Editing a minibinder against a thermonuclease family protein

The target is a thermonuclease family protein from Hyphomicrobiales, possibly a single domain of it: MPICNHGRRINCVVDGDTIWVDGEKIRLDSINAPEVQGRCDRERVLAARATERLSGLLSADAFEIARKGKDRYDRTLARVTISGRDVGTTLIGEGLAHAWHGQKRSWCSGP

The starting binder is: DDQFLKQFRRRFKQRYQQLKQKAQKAKQRAQQQGSQQAMDRFRQQQKQRLQQLYRQFKQQFDKNPKYPDDDFKNATDPFTDDFYEFL

Predicted structure:
């Protein structure tokens, strides 16, 4: 799945926790990726890496979507799996996302 | 609380509309050149200008620690979606 470029968004990766599948905007449940417009250079660099990694994961294999409802912004909350493995868990394990527990963790407190 | 987000979205919308109006003229000029190279340059330049607008507004938004990054993203996402479809 390519990174979103221009034109109508149908099947593309927006960032490390947001994608479009068949014209549906999907938010990966229970994770927070670094923001492209983050407060520090480290967050912005990690955002680019997370976006590229998610694009690669969703390009390499067929994936399944388990929808869990909609958020207050009308985005579909979902888990996305490849061969039963949650891609959100993969991003967390690679340091490209945090598990979300109701509050976003900082990306700017690092070495 | 709600007034801050409403005013923020209003200000961002005004700046976005100015950016898009200038981008519409730049798109017409790139289309008149008739090459894919001209359209690719146009798109890259406009993405950079949108990123600059976001940086300015994110910097001001972050001065208020009451509002998390998700509130900024959700206030601005519809304009990002609109702009990428326009490009």
């Amino acid at each position: 799945m390519p990174i979103c470029n221009h034109g109508r968004r149908i099947n593309c990766v927006v960032d490390g926790d947001t994608i479009w599948v068949d014209g549906e905007k999907i938010r990966l449940d229970s994770i927070n990726a670094p923001e492209v417009q983050g407060r520090c250079d480290r967050e912005r660099v990690l955002a680019a890496r997370a976006t590229e990694r998610l694009s690669g994961l969703l390009s390499a294999d067929a994936f399944e979507i388990a929808r869990k409802g909609k958020d207050r912004y009308d985005r579909t909350l979902a888990r996305v799996t490849i061969s039963g493995r949650d891609v959100g868990t993969t991003l967390i394990g690679e340091g490209l996302a945090h598990a979300w527990h109701g509050q976003k963790r900082s990306w700017c407190s690092g070495p | 609380d709600d007034q801050f987000l409403k005013q923020f979205r209003r200000r961002f919308k005004q700046r976005y509309q100015q950016l898009k109006q200038k981008a519409q003229k730049a798109k017409q000029r790139a289309q008149q050149q008739g090459s894919q190279q001209a359209m690719d340059r146009f798109r890259q330049q406009q993405k950079q200008r949108l990123q600059q607008l976001y940086r300015q507004f994110k910097q001001q938004f972050d001065k208020n620690p009451k509002y998390p990054d998700d509130d900024f993203k959700n206030a601005t996402d519809p304009f990002t979606d609109d702009f990428y479809e326009f490009l």

All structures and outcomes here come from computational prediction, with nothing measured in the laboratory.

Problem: The starting binder is our first baseline. Should its D69->Y/D81->Y mutant be considered a downgrade?

Solution: Yes, a predicted downgrade, so the baseline stays. Two acids in binder helix 3 become aromatic, but neither design is placed reliably on the target, so contacts cannot explain the loss.

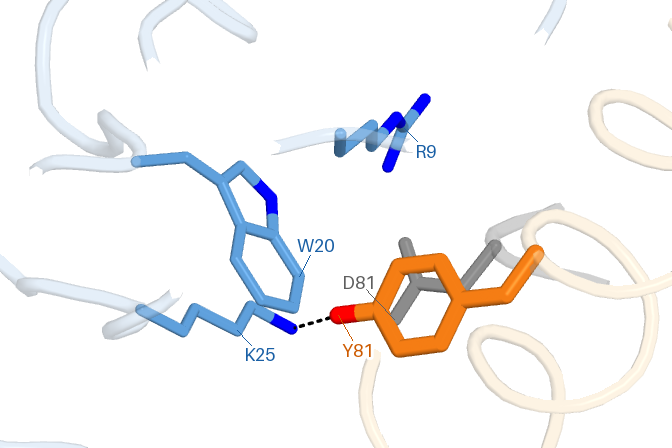
D81->Y is shown with target R9, W20 and K25, with the old side chain gray, the new one orange and target residues blue. Each close-up shows one of several predicted models, with close polar atoms joined by dashes; only those that persist from model to model count as bonds in the text.

Problem: Characterise the binding outcome of K58->R/K73->I/D77->Q.

Solution: Predicted binding is about unchanged, and the edits are dropped. This mutant does take a defined position: binder R58 hydrogen-bonds to the target's Q37 backbone, I73 rests against target E35, and Q77 grazes target K25. R58 also lies against the target's positive R39, which may offset any benefit.

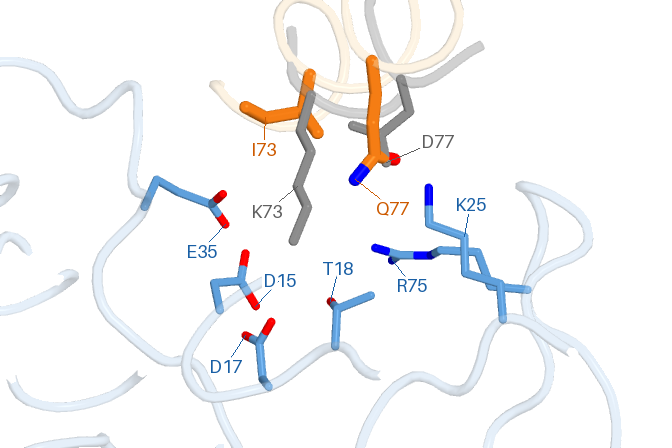
K73->I/D77->Q is shown with target D15, D17, T18, K25, E35 and R75.

Problem: Is D62->S/E85->D a good or bad idea for binding?

Solution: Neither, really. Modelled binding holds steady, and the baseline stays. Removing an acid from binder helix 2 and shortening another in helix 3 leaves the binding position uncertain.

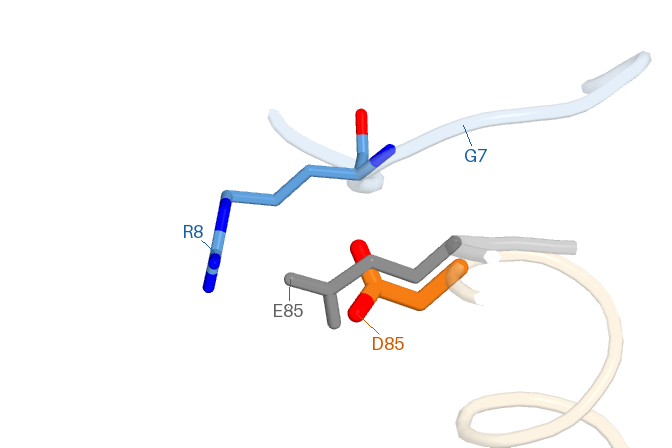
E85->D is shown with target G7 and R8.

Problem: Does the binder bind better with D69->A/D70->E/D77->N?

Solution: No, it is predicted to bind worse, and the edits are discarded. Binder helix 3 loses two negative charges and has another extended, but there is no dependable placement to show why that hurts.

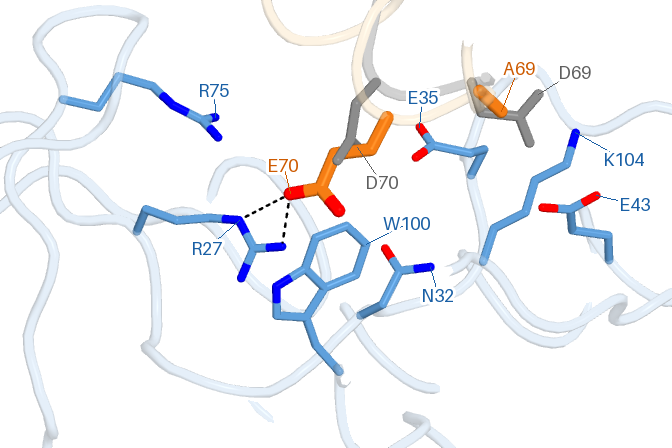
D69->A/D70->E is shown with target R27, N32, E35, E43, R75, W100 and K104.

Problem: Does K47->R/P68->Q/D81->E leave affinity where it was?

Solution: No, predicted affinity rises greatly, and this mutant becomes the baseline. The binder now has a clear placement. In helix 2, R47 lies against target N5 and hydrogen-bonds to its side chain and backbone. In helix 3, E81 rests on target R9 and W20 and forms a salt bridge with target K25, plausibly helped by glutamate's longer reach. The binder's loop residue Q68 makes no consistent contact here, though losing proline may free the backbone. No single edit can claim the gain.

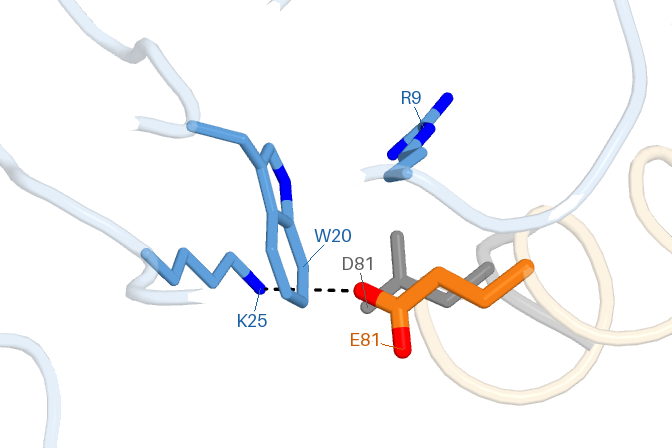
D81->E is shown with target R9, W20 and K25.

Problem: Should D1->S/F8->Q/Y54->M be considered a downgrade from the baseline?

Solution: No, it is a predicted upgrade, and all three edits are kept. Binder positions 1 and 8 have no lasting target contact before or after. M54 sits against target Q37 as the tyrosine did, while binder Q51 and the backbone of binder R55 gain hydrogen bonds to that glutamine. The flexible methionine may let helix 2 settle better, though its effect is not isolated.

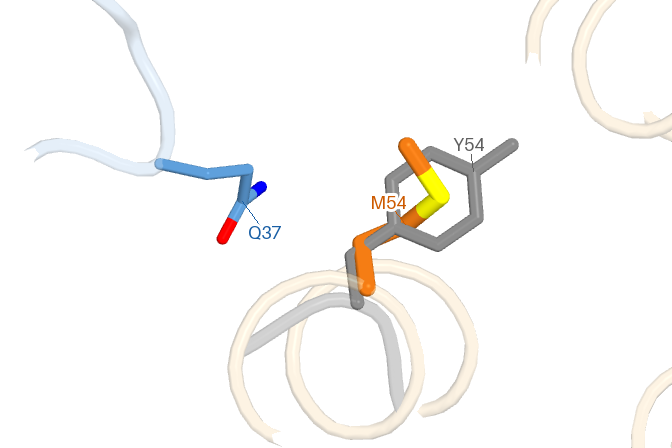
Y54->M is shown with target Q37.

Problem: Characterise the binding outcome of K58->Q/F72->L/L87->M.

Solution: Computed binding is severely impaired, so the baseline stands. Binder Q58 only brushes target Q37, where the lysine packed, and L72 loses the phenylalanine's faint contact with it. M87, like the leucine, skims target N5 and H6. The hydrogen bonds from binder Q51 and R55 to Q37 vanish, as does R47's packing on target N5, suggesting that helix 2 loosens.

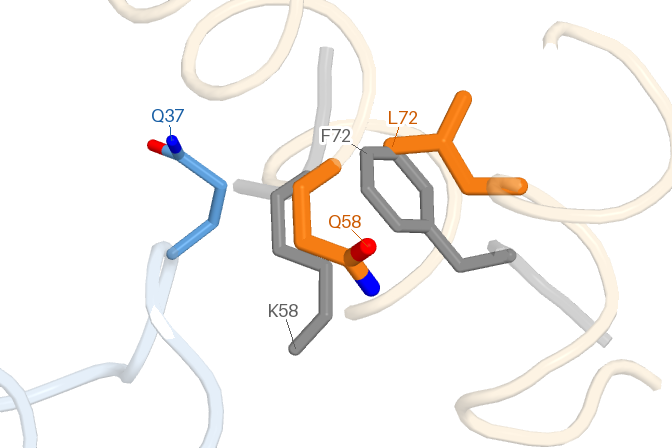
K58->Q/F72->L is shown with target Q37.

Problem: R47->Y/R55->Y/D70->H: good idea or bad idea?

Solution: Bad idea; predicted binding drops sharply, and nothing is kept. Binder Y47 hydrogen-bonds to the target's H6 backbone but gives up the hold on target N5. Y55 leaves target R44 and only grazes Q37 and G38. H70 meets target W100 but loses the salt bridge to target R75, which a mostly neutral histidine cannot replace.

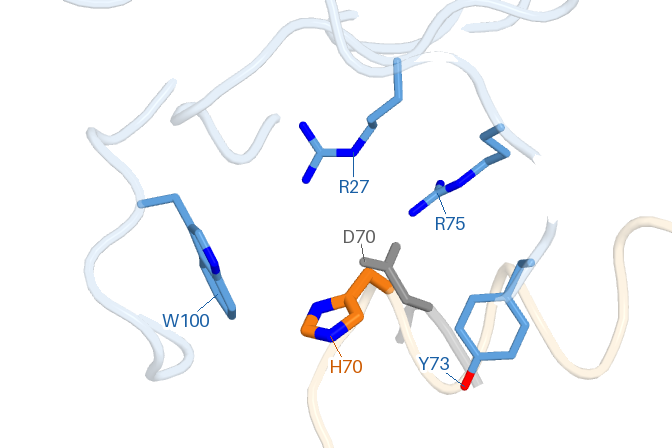
D70->H is shown with target R27, Y73, R75 and W100.

Problem: Does the binder bind better with R47->P/Y84->F?

Solution: No, the prediction is worse, and the baseline stays. Binder P47 loses touch with target N5, and proline also tends to disrupt a helix. F84 keeps the backbone hydrogen bond to target G7 and the packing on target N5 and H6, but loses C4. Binder R43 and Q51 also lose hydrogen bonds, consistent with a disturbed helix 2.

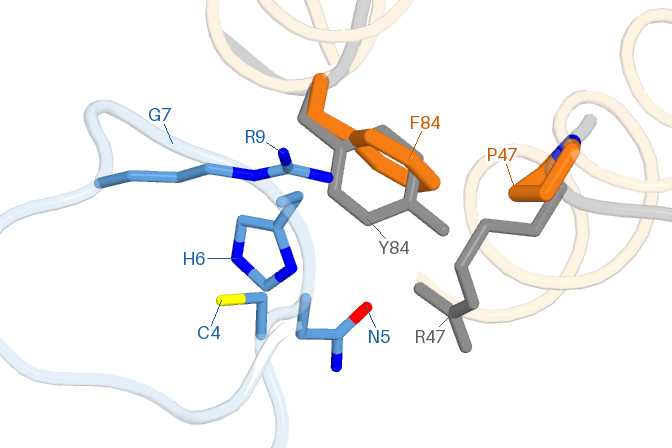
R47->P/Y84->F is shown with target C4, N5, H6, G7 and R9.

Problem: Does R47->Q/D69->W/Y84->H leave affinity intact?

Solution: No, modelled affinity drops, and the edits are set aside. Binder Q47 still hydrogen-bonds to target N5 but no longer packs there. W69 trades a salt bridge with target K104 for contacts with target E35 and Q37, and H84 shifts from target C4, N5 and H6 to R9. Binder D70 also loses its bridge to target R75. The new contacts apparently fail to repay these losses.

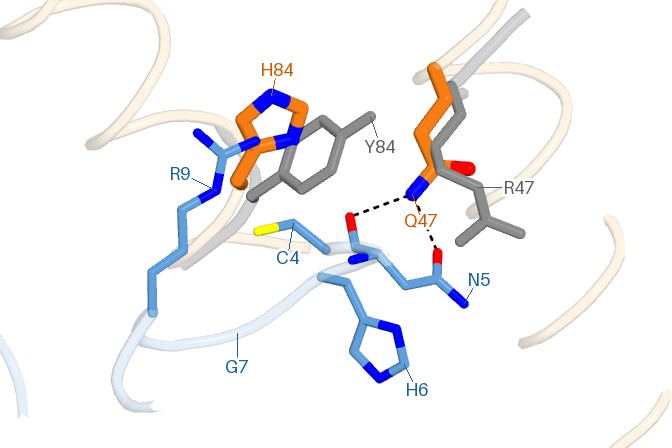
R47->Q/Y84->H is shown with target C4, N5, H6, G7 and R9.

Problem: Is M54->T/K73->H/E85->H a downgrade from the baseline?

Solution: No, it is essentially a lateral move in the prediction, and is not adopted. Binder T54 still sits against target Q37. H73 exchanges salt bridges with target D15 and D17 for a hydrogen bond and packing with target E35. H85 stays against target R8 without the glutamate's salt bridge. The contacts do not explain why losing these charge pairs costs so little.

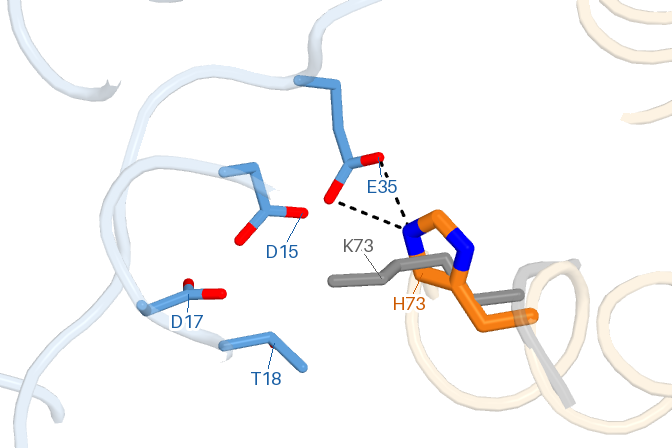
K73->H is shown with target D15, D17, T18 and E35.

Problem: Characterise the binding outcome of R55->K/K58->R/F72->W.

Solution: Predicted binding is greatly impaired, and the baseline holds. Binder K55 loses the packing on target R44 and the backbone hydrogen bond to target Q37. R58 leaves Q37 and sits near the target's positive R39 and K104, where repulsion is plausible, while binder W72 settles against Q37. Preserving charge does not guarantee preserving contacts.

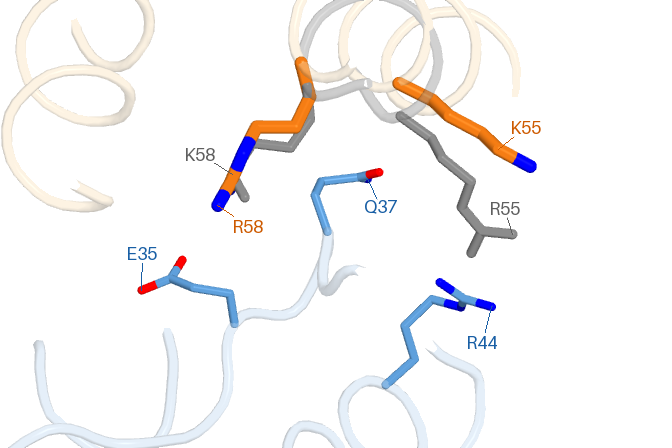
R55->K/K58->R is shown with target E35, Q37 and R44.

Problem: Is R47->Q/E81->D a good or bad idea for binding?

Solution: A bad idea; computed binding falls steeply, and neither edit is kept. Binder Q47 retains a hydrogen bond to the target's N5 side chain but loses the backbone bond and the packing. D81 forms salt bridges with target R9 and K25, yet no longer rests on R9 and W20. Binder Y84 also slips off target C4 and N5. Charge pairing seems unable to replace the fit of the longer side chains.

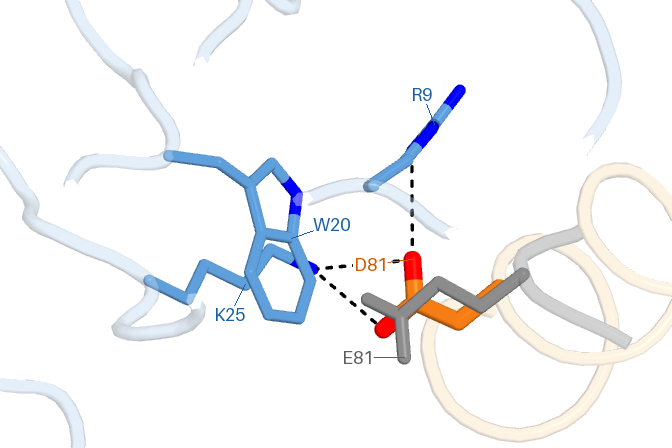
E81->D is shown with target R9, W20 and K25.

Problem: Does the binder bind better with F72->W/A75->L?

Solution: Yes, it is predicted to bind better, and this mutant becomes the baseline. Binder W72 hydrogen-bonds to target Q37, which phenylalanine, lacking a ring NH, only brushed. L75 has no regular target contact, and binder R55's backbone bond to Q37 is lost. Either edit could contribute, but the earlier loss with W72 now seems more likely due to the accompanying R55->K/K58->R.

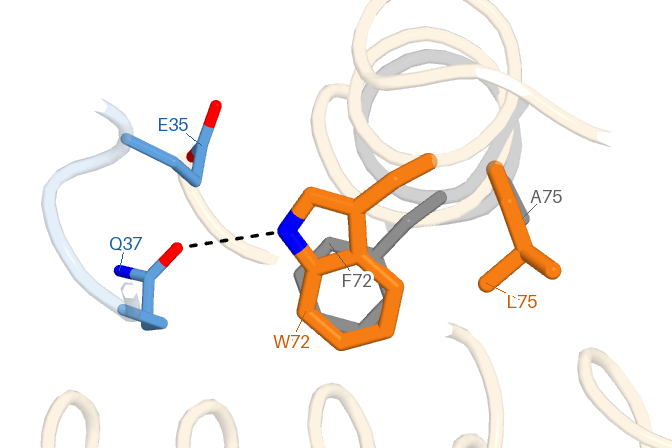
F72->W/A75->L is shown with target E35 and Q37.

Problem: Does R43->E/N74->S/E85->D leave affinity intact?

Solution: No, expected affinity drops heavily, so the baseline stays. Binder R43 lay against target H6 and hydrogen-bonded to it, whereas E43 hardly reaches it. S74 still meets target Y73, and D85 gains a hydrogen bond to the target's R8 backbone. Binder R47 loses its packing on target N5, and W72 its bond to target Q37. A weaker hold on the N5 and H6 loop may be part of the cause.

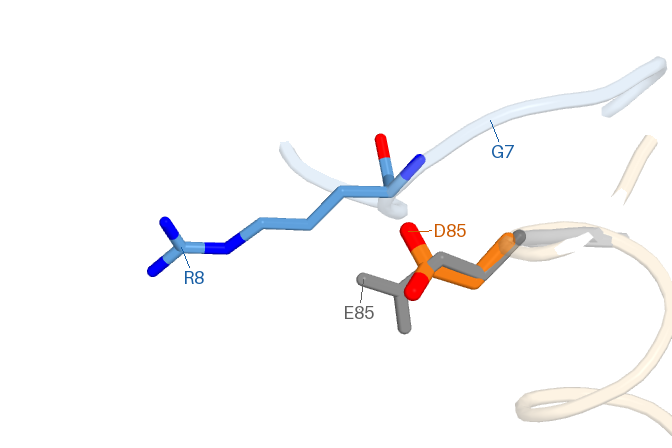
E85->D is shown with target G7 and R8.

Problem: Should W72->N/K73->Q/E85->W be considered a downgrade?

Solution: Yes, a large predicted downgrade, and it is discarded. The small binder N72 loses target Q37. Neutral Q73 gives up the salt bridges to target D15 and D17 and the hydrogen bond to target T18, while W85 leans on target R8. An earlier mutant changed binder positions 73 and 85 at little cost, which casts suspicion on losing W72, although the replacements differed.

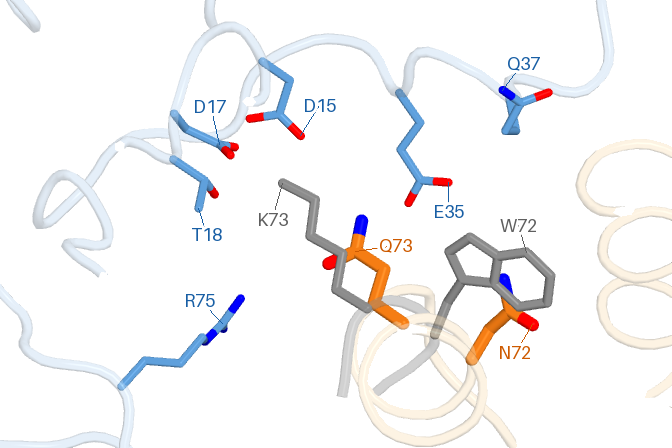
W72->N/K73->Q is shown with target D15, D17, T18, E35, Q37 and R75.

Problem: Characterise the binding outcome of D69->K/E81->S.

Solution: Modelled binding is impaired, and the edits are dropped. Binder K69 gains a salt bridge to target D17 and hydrogen bonds to target N32 and the A33 backbone, but loses the bridge to target K104 and approaches the target's positive R27. The short S81 hydrogen-bonds to target R9, giving up the packing on R9 and W20 and the bridge to target K25. Those losses may outweigh the new bonds.

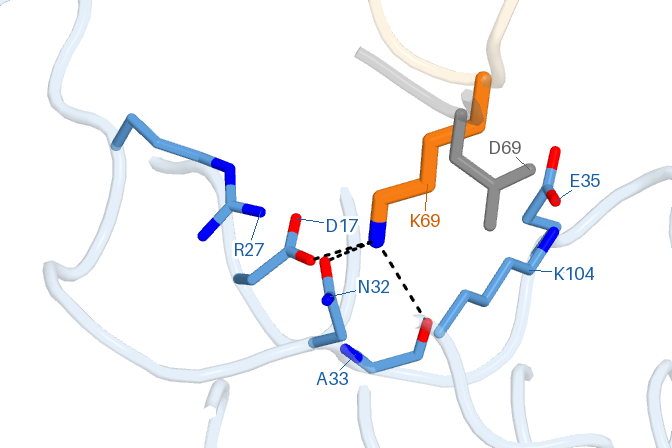
D69->K is shown with target D17, R27, N32, A33, E35 and K104.

The best design carries D1->S/F8->Q/K47->R/Y54->M/P68->Q/F72->W/A75->L/D81->E, has a confidently modelled interface, and is predicted to bind far better than the start: SDQFLKQQRRRFKQRYQQLKQKAQKAKQRAQQQGSQQAMDRFRQQQRQRLQQLMRQFKQQFDKNPKYQDDDWKNLTDPFTEDFYEFL

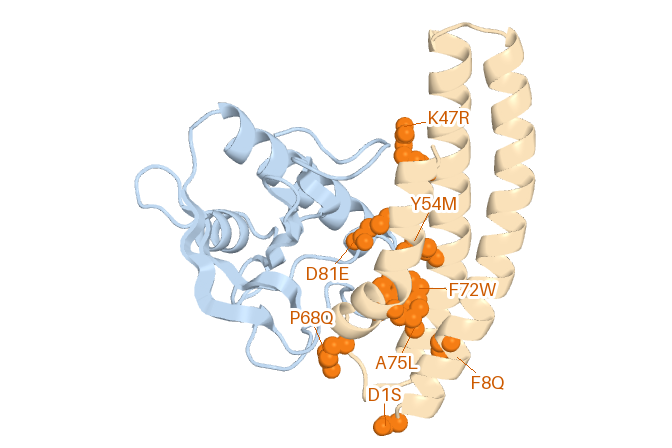
The final complex is shown with the target pale blue, the binder pale orange and the side chains that differ from the start as orange spheres.

The predictions favor a binder that holds the target's loop from C4 to G7 with long or aromatic side chains that both pack and hydrogen-bond: R43, R47 and Y84. They favor glutamate at binder position 81, long enough to lie on target R9 and W20 while pairing with K25. Around target Q37, they favor packing from binder M54 and K58 and a hydrogen bond from W72, with R55 resting on target R44.

Binder helix 3 also supplies matching charges: D69 for target K104, D70 for target R27 and R75, D71 for target R72, D77 for target K25, and K73 for target D15 and D17, though histidine at 73 is tolerated in one mutant. The predictions disfavor mutants that replace binder R43, R47, R55 or Y84, shorten E81, put a smaller, nonaromatic side chain at 72, or remove the acids at 69 and 70. Because every mutant combines edits, each of these single-position preferences remains an inference.